# Fitting a nanobody to a bacterial GFA family protein

The target is a GFA family protein from a Gammaproteobacteria bacterium, and the sequence used may represent one domain of it.

Target sequence: MAKSSSSNTASGGYTGSCVCGAISYRAAALRPLWYCHCRQCRNITGHFMAAAQVDLDQIVITGQPKWYYVSATSRYGFCPDCGAQMFWRNDENEYLSVTGGSIDDARNLTVKGHIFAYEKGQYYDLPKADLRYAQHCPPGEL

The binder is a nanobody of 114 residues, numbered sequentially along its chain rather than by an antibody scheme.

Starting sequence: QVQLVESGGGLVQAGGSLRLSCAASGSISRIYVMGWYRQAPGKQRELVAAIAKVGVAMYADSVKGRFTLSRDNAKNTVYLQMNSLKPEDTAVYYCNVQSRDTYWGQGTQVTVSS

Co-folded model of the target and the binder:
Amino acid sequence: MAKSSSSNTASGGYTGSCVCGAISYRAAALRPLWYCHCRQCRNITGHFMAAAQVDLDQIVITGQPKWYYVSATSRYGFCPDCGAQMFWRNDENEYLSVTGGSIDDARNLTVKGHIFAYEKGQYYDLPKADLRYAQHCPPGEL
Amino acid sequence: QVQLVESGGGLVQAGGSLRLSCAASGSISRIYVMGWYRQAPGKQRELVAAIAKVGVAMYADSVKGRFTLSRDNAKNTVYLQMNSLKPEDTAVYYCNVQSRDTYWGQGTQVTVSS
């Protein structure tokens, strides 16, 4: 009876990984998901990008992600072995985003809204969400 | 400019324990993650354990339940308590500190004899 419930040494937060397991992470918390419909996000993920922000001091990432710079400071992180798109980051910020598809258990995450909604793909309607911005989210909404 | 001081390695018999420490000093910006990697001869460097400033940690599957990582943020120091050591834990252990830049220690040898 005393050992029927499992208790690991690590607890709380979220975990995620690429398809092959070479890249993984543990985050103490994730902010609500945003859906980004910009052309770059759609192209690199194959659909709109679902992204959840986390402060750099609240996440541990293991393995060797490969990074593609889309500007001088903004970059996408992915697994070089299986191709999974896992991260987005601006190097000037002390936070990064993990992709929604990389999260092992996202049942407690909500979707906050859409950014770059004017750039949405022609083949889909926007999923329901509370907020929708034509371009960037105003600073106070994240 | 940035210095990592590693200590605590050595030779120990299987089943024994060691405690590694790594203190970061110098002109170092905000530290996000501290941890330990290891490399055995002929193998690639692999994660042992890493811990973020707020305390969330990851461990390699091979060390879970035997190794415990802790961190003193005021001293910029990370500790690895290694219990129930096995010969396959034999490796050079490298301190890793992630801030705006990533820093590596020089490595400390851990040898576990049968």

The site combines strands and loops. On the target, a strand carrying V60 and T62 runs near R26, and loops supply the hydrophobic L56 and the acidic D57 and E94. The starting nanobody meets this surface mainly through CDR1 and CDR2.

All structures here are computer models, and every effect on binding is predicted from them rather than measured. Each design adds mutations to the baseline, the best nanobody so far, and is compared with it.

## 1. Positions 30, 53 and 57

Changing R to K at position 30, K to S at position 53 and A to T at position 57 is expected to reduce affinity. In CDR1, K30 preserves the salt bridges to target D57 and E94. In CDR2, however, the short S53 hardly reaches target D57, and T57 lacks the backbone hydrogen bond that alanine made to target R26. Binder V54 also loses its backbone bond to D57, so a loosened CDR2 is the likely cost. The starting nanobody remains the baseline.

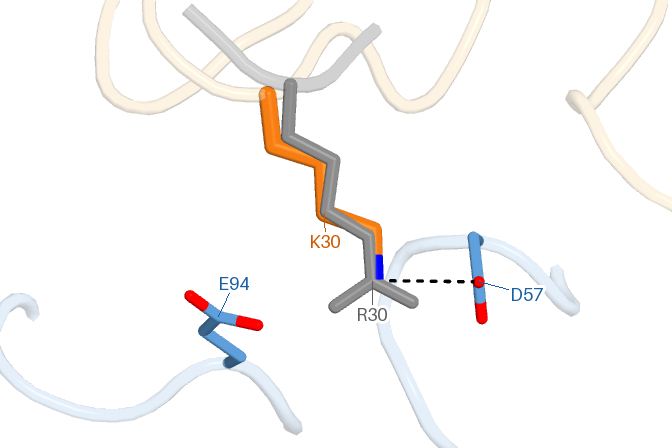
R to K at position 30 beside target D57 and E94, with the old side chain gray, the new one orange and target residues blue. The close-ups each come from a single predicted structure, whose polar contacts are dashed; the description keeps to bonds found in a majority of the models.

## 2. Positions 53, 54 and 58

With K to R at position 53, V to T at position 54 and M to F at position 58, the modelled interaction gets stronger. Where lysine only rested against target D57, R53 forms salt bridges to D57 and E94, its broad guanidinium group suiting the paired carboxylates. T54 still touches D57, without valine's backbone bond. F58 lies against target R26, A28 and V60, giving up methionine's contacts with S24, Y25 and T62.

The nanobody also shifts. Its framework Y37 now hydrogen-bonds to target T62 and the I61 backbone, while its R30 lets go of D57. No single mutation can take the credit, and all three enter the baseline.

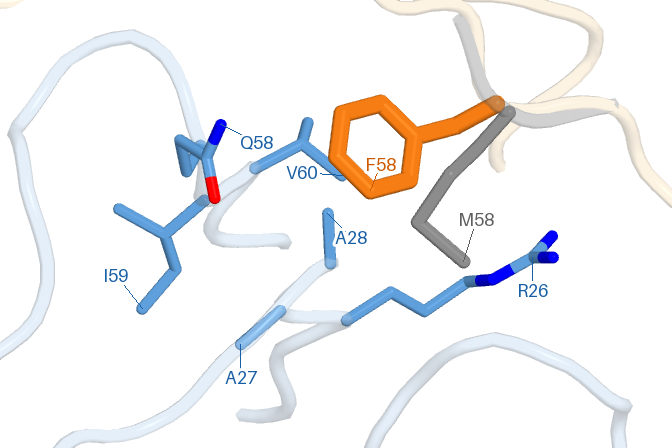
M to F at position 58 among target R26, A28 and V60, with the old binder laid onto the new pose.

## 3. Positions 30 and 99

A design with R to K at position 30 and S to G at position 99 ranks higher. K30 keeps the salt bridge to target E94. In CDR3, serine only grazed target R89, whereas G99 makes a backbone hydrogen bond to it, perhaps because glycine allows a wider range of backbone angles. The gain comes even though binder Q98 leaves target V60 and binder K64 approaches the like-charged target R26. Both mutations are kept.

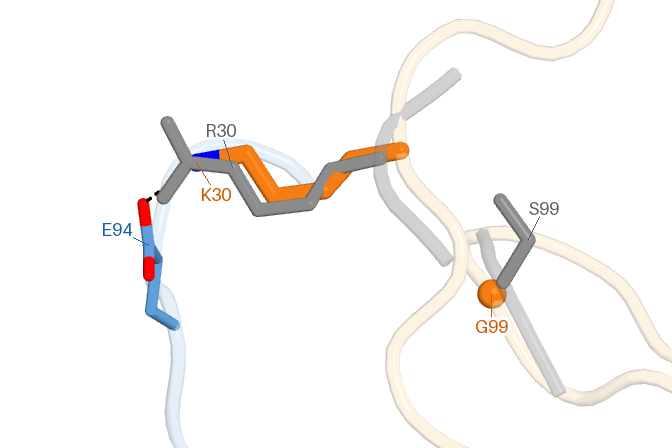
R to K at position 30 and S to G at position 99, with target E94 drawn.

## 4. Positions 58 and 59

For F to Y at position 58 and Y to H at position 59, the predicted effect is strongly negative. In the baseline, F58 sits against target R26, A27, A28, I59 and V60, and binder Y59 makes a backbone hydrogen bond to R26. The variant cannot be placed reliably, so no new contacts explain the result. The baseline stands.

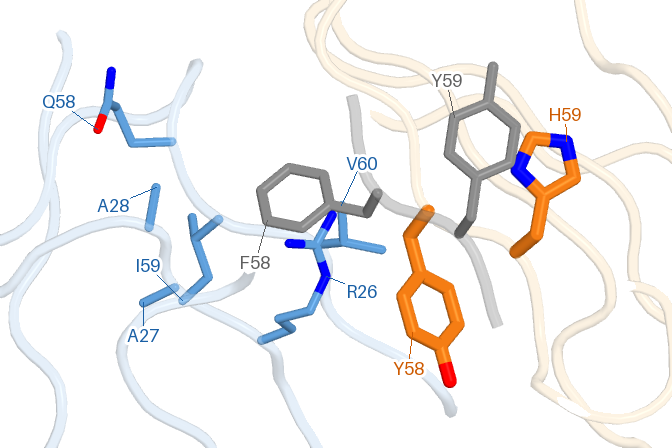
F to Y at position 58 and Y to H at position 59, near target R26, A28 and V60.

## 5. Positions 32, 52 and 100

Combining Y to K at position 32, A to Y at position 52 and R to W at position 100 is predicted to be very harmful. No dependable pose emerges, but the baseline shows what is at stake. Y32 covers target L56 and E94, and the small A52 lies against D57. R100 forms a salt bridge with target D91 and hydrogen bonds to Y69 and R75, a network that uncharged tryptophan is unlikely to reproduce. None is retained.

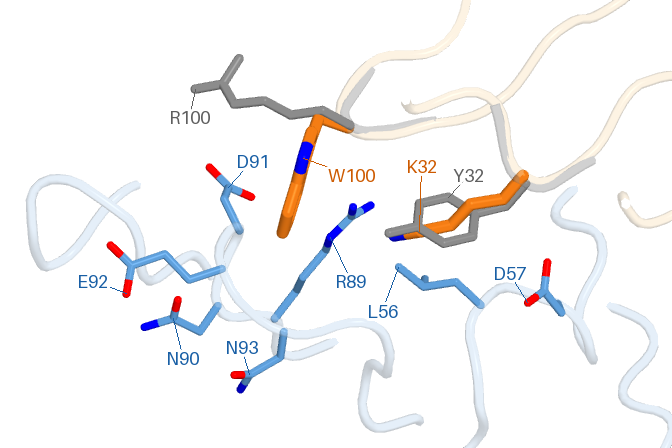
R to W at position 100 and Y to K at position 32 near target L56, R89 and D91, with the variant laid onto the earlier pose.

## 6. Positions 30 and 53

The modelled interaction gets weaker with K to M at position 30 and R to N at position 53. M30 finds no lasting partner and N53 only brushes target D57, so their salt bridges to the acidic D57 and E94 patch disappear. Binder Y32 gains a hydrogen bond to E94, but Y37 loses its bond to target T62. The patch appears to prefer positive partners, and the baseline keeps them.

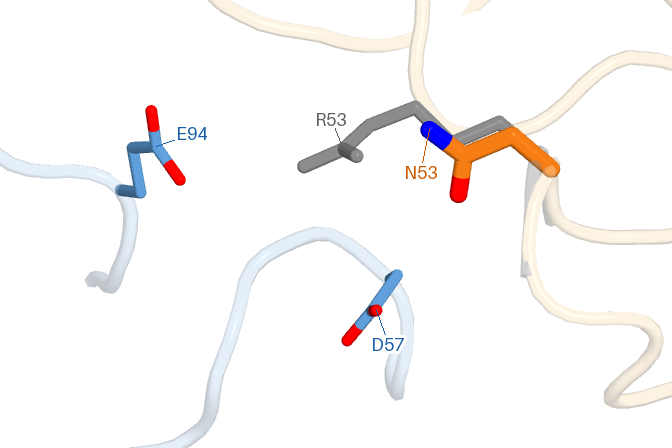
R to N at position 53, beside target D57 and E94.

## 7. Positions 50, 53 and 54

Mutating A to H at position 50, R to F at position 53 and T to S at position 54 is expected to reduce affinity sharply. The binding geometry becomes uncertain. Histidine may crowd target V60, which A50 touches, and phenylalanine cannot replace arginine's salt bridges to D57 and E94. Serine trims a side chain that rested on D57. The design is dropped.

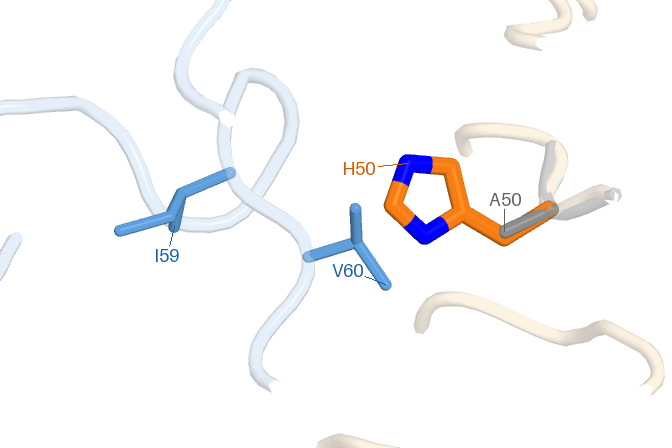
A to H at position 50 near target I59 and V60, with the variant laid onto the earlier pose.

## 8. Positions 32 and 54

With Y to W at position 32 and T to N at position 54, the design ranks far lower. The original residues lie against target L56 and E94 (Y32) and D57 (T54). The larger indole may fit this loop surface poorly, but without a trustworthy pose its effect cannot be separated from that of asparagine. The baseline is unchanged.

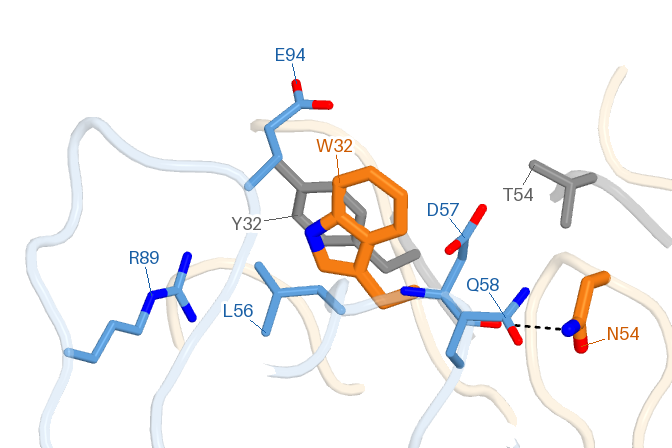
Y to W at position 32 and T to N at position 54, around target L56, D57 and E94.

## 9. Positions 32 and 58

Pairing Y to D at position 32 with F to Y at position 58 has a strongly negative predicted effect. The model settles on no convincing arrangement. Aspartate would remove the ring that covers target L56 and put negative charge near E94, a plausible source of trouble. Tyrosine keeps a ring at the position facing target R26, and its own effect is unresolved. Neither is adopted.

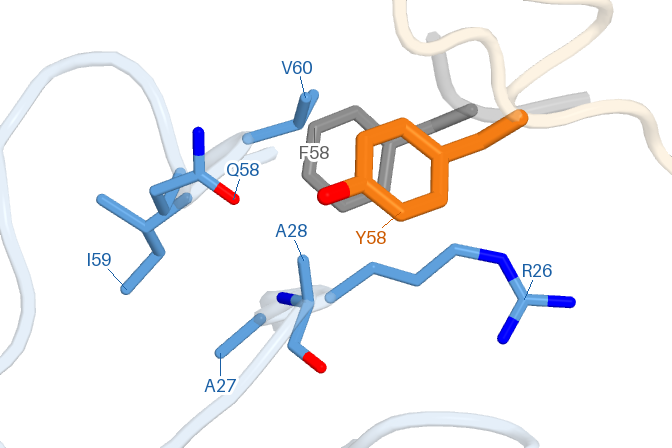
F to Y at position 58, near target R26, A28 and V60.

## 10. Positions 56 and 58

V to K at position 56 together with F to V at position 58 makes the modelled interaction much weaker. Binder V56 only skims target A28 and D57, while F58 spans the surface from R26 to V60. Valine probably covers too little of it, though no reliable complex is available to confirm this. The baseline holds.

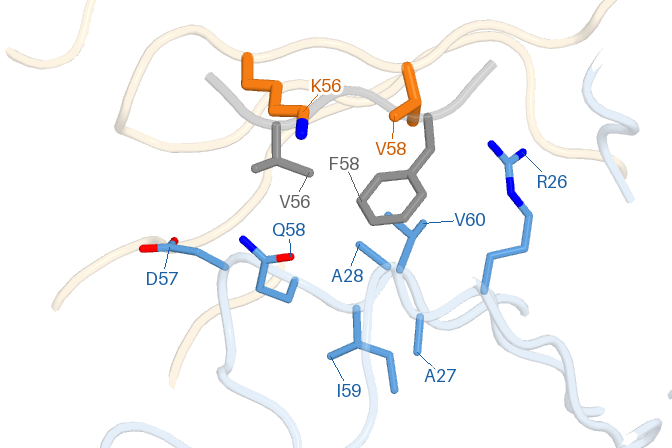
F to V at position 58 and V to K at position 56, near target R26, A28, D57 and V60.

## 11. Positions 32 and 33

The mutations Y to V at position 32 and V to I at position 33 are predicted to be very harmful. V32 still touches target L56 but exchanges E94 for D57, and I33 contacts D57 where valine met V60. Binder T54 gains a hydrogen bond to D57, yet K30 loses its salt bridge, Y37 its bond to target T62, and A50 its contact with V60. Reshaping CDR1 seems to unsettle distant contacts too. Both mutations are discarded.

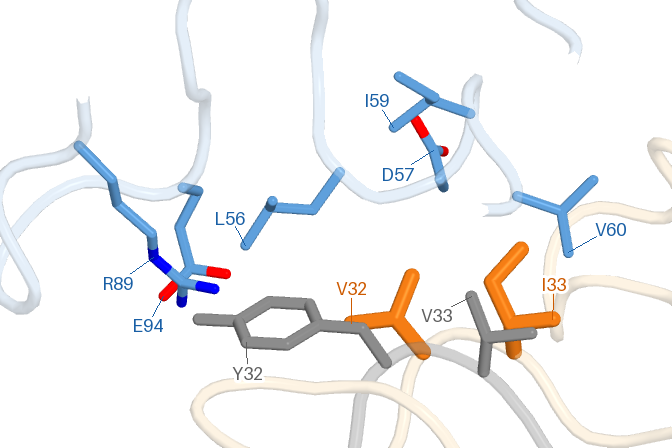
Y to V at position 32 and V to I at position 33, facing target L56, D57, V60 and E94.

## 12. Positions 53 and 58

A design carrying R to N at position 53 and F to V at position 58 ranks much lower. It removes both the charge that pairs with target D57 and E94 and the ring that lies on R26 and V60, and its placement is unresolved. Each mutation has already appeared in a lower-ranking design, so both may contribute. The baseline stays.

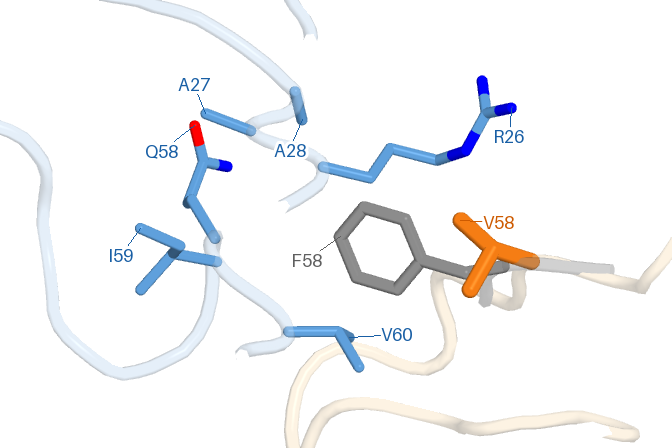
F to V at position 58, beside target R26, I59 and V60.

## 13. Positions 58 and 102

F to Y at position 58 with T to I at position 102 is expected to enhance affinity. Threonine had no consistent partner, but I102 in CDR3 nestles against target I61 and P65 and makes a backbone hydrogen bond to Q64. Binder Q98 gains a bond to the target I59 backbone, and Y32 and V33 now touch D57. Y58 keeps only R26 of phenylalanine's partners, and binder Y59 loses its bond to R26.

The new hydrophobic contact is the likeliest benefit, although no design isolates it. Y58 is evidently tolerated here, which suggests that its companion mutations mattered in designs 4 and 9. This becomes the baseline.

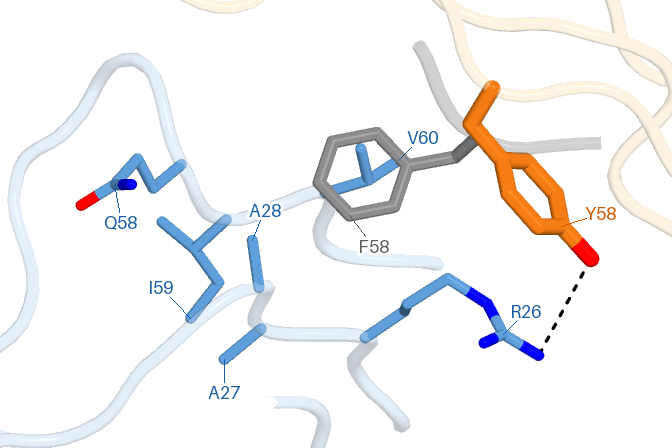
F to Y at position 58, with target R26, A28, I59 and V60 drawn.

## 14. Positions 52 and 99

The predicted effect of A to E at position 52 and G to P at position 99 is severely negative. No credible pose is found. Glutamate would bring a carboxylate against target D57, where alanine sat. Proline restricts the backbone and lacks an amide hydrogen, which could disrupt G99's bond to target R89. Neither is carried forward.

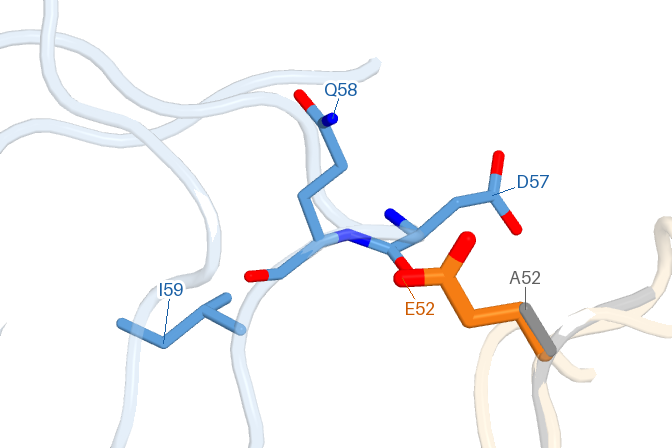
A to E at position 52 near target D57, Q58 and I59, with the variant laid onto the earlier pose.

## 15. Positions 33 and 98

With V to R at position 33 and Q to L at position 98, the modelled interaction weakens greatly. Q98 hydrogen-bonds to the backbone of target I59 and I61 and touches V60, and a leucine side chain cannot make such bonds. Arginine might complement target D57 but may be too large for the space V33 occupies. The pose is too uncertain to tell, and the baseline remains.

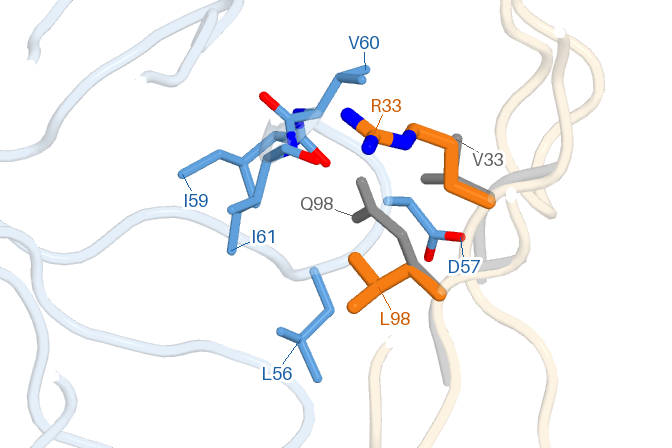
V to R at position 33 and Q to L at position 98 along target D57, I59, V60 and I61, with the variant laid onto the earlier pose.

## 16. Positions 30, 32 and 52

Introducing K to D at position 30, Y to F at position 32 and A to G at position 52 gives a design that ranks lower. D30 turns a salt bridge with target E94 into a close approach of like charges, and G52 almost loses contact with D57. F32 preserves tyrosine's contacts with target L56, D57 and E94, so the other mutations are the likelier causes. Framework W104 trades contact with target G63 for a hydrogen bond to Q64. The design is set aside.

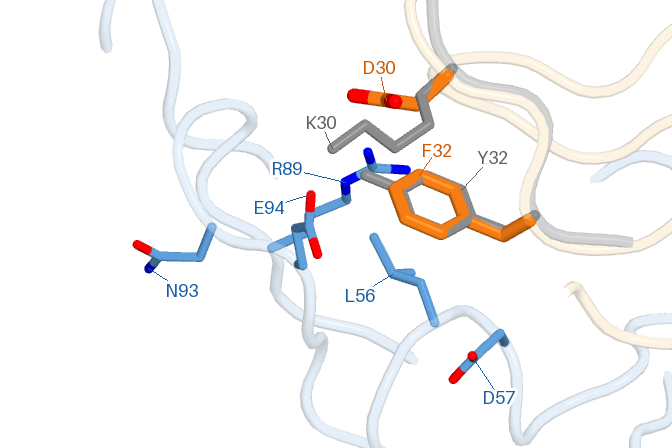
Y to F at position 32 and K to D at position 30, beside target L56, D57 and E94.

## 17. Positions 32 and 58

Y to R at position 32 and Y to V at position 58 are together expected to reduce affinity greatly. The rings resting on target L56, D57 and E94 and on target R26 are both removed, and the model gives no clear placement. Positive charge near the acidic patch is apparently not enough to compensate. The baseline is retained.

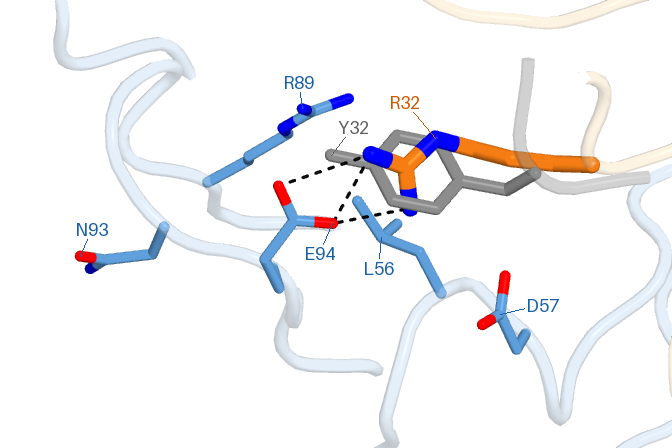
Y to R at position 32, near target L56, D57 and E94.

## What the target asks of a binder

Design 13 is the best overall. It ranks far higher than the start and has a confidently predicted interface, carrying the new residues K30, R53, T54, Y58, G99 and I102.

Final sequence: QVQLVESGGGLVQAGGSLRLSCAASGSISKIYVMGWYRQAPGKQRELVAAIARTGVAYYADSVKGRFTLSRDNAKNTVYLQMNSLKPEDTAVYYCNVQGRDIYWGQGTQVTVSS

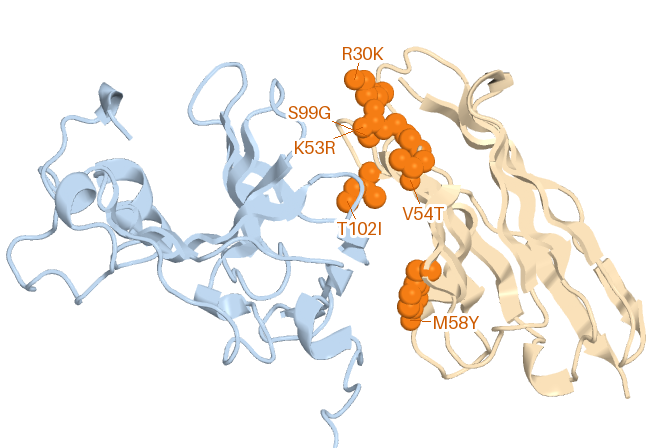
The final complex, with the target pale blue, the binder pale orange and side chains that differ from the start as orange spheres.

Because mutations were always combined, the preferences at individual positions are inferences. The predictions favor positive side chains at binder positions 30 and 53, facing target E94 and D57. They favor a tyrosine-sized ring at 32 over target L56, phenylalanine or tyrosine at 58 against R26, and compact residues at 33, 50 and 52, close to D57 and V60.

Along the target strand from I59 to T62, the models favor hydrogen-bonding side chains, supplied by binder Y37 and Q98. In CDR3 they favor glycine at 99 beside target R89 and hydrophobic isoleucine at 102 against I61 and P65. Binder R100 and D101 complete the interface through salt bridges to target D91 and R75, respectively.

The predictions argue against acidic residues near target D57 and E94, removing the charge at binder position 53 or 100, and losing the rings at 32 and 58. They also disfavor bulky replacements for the compact residues, proline at 99 and a nonpolar side chain at 98.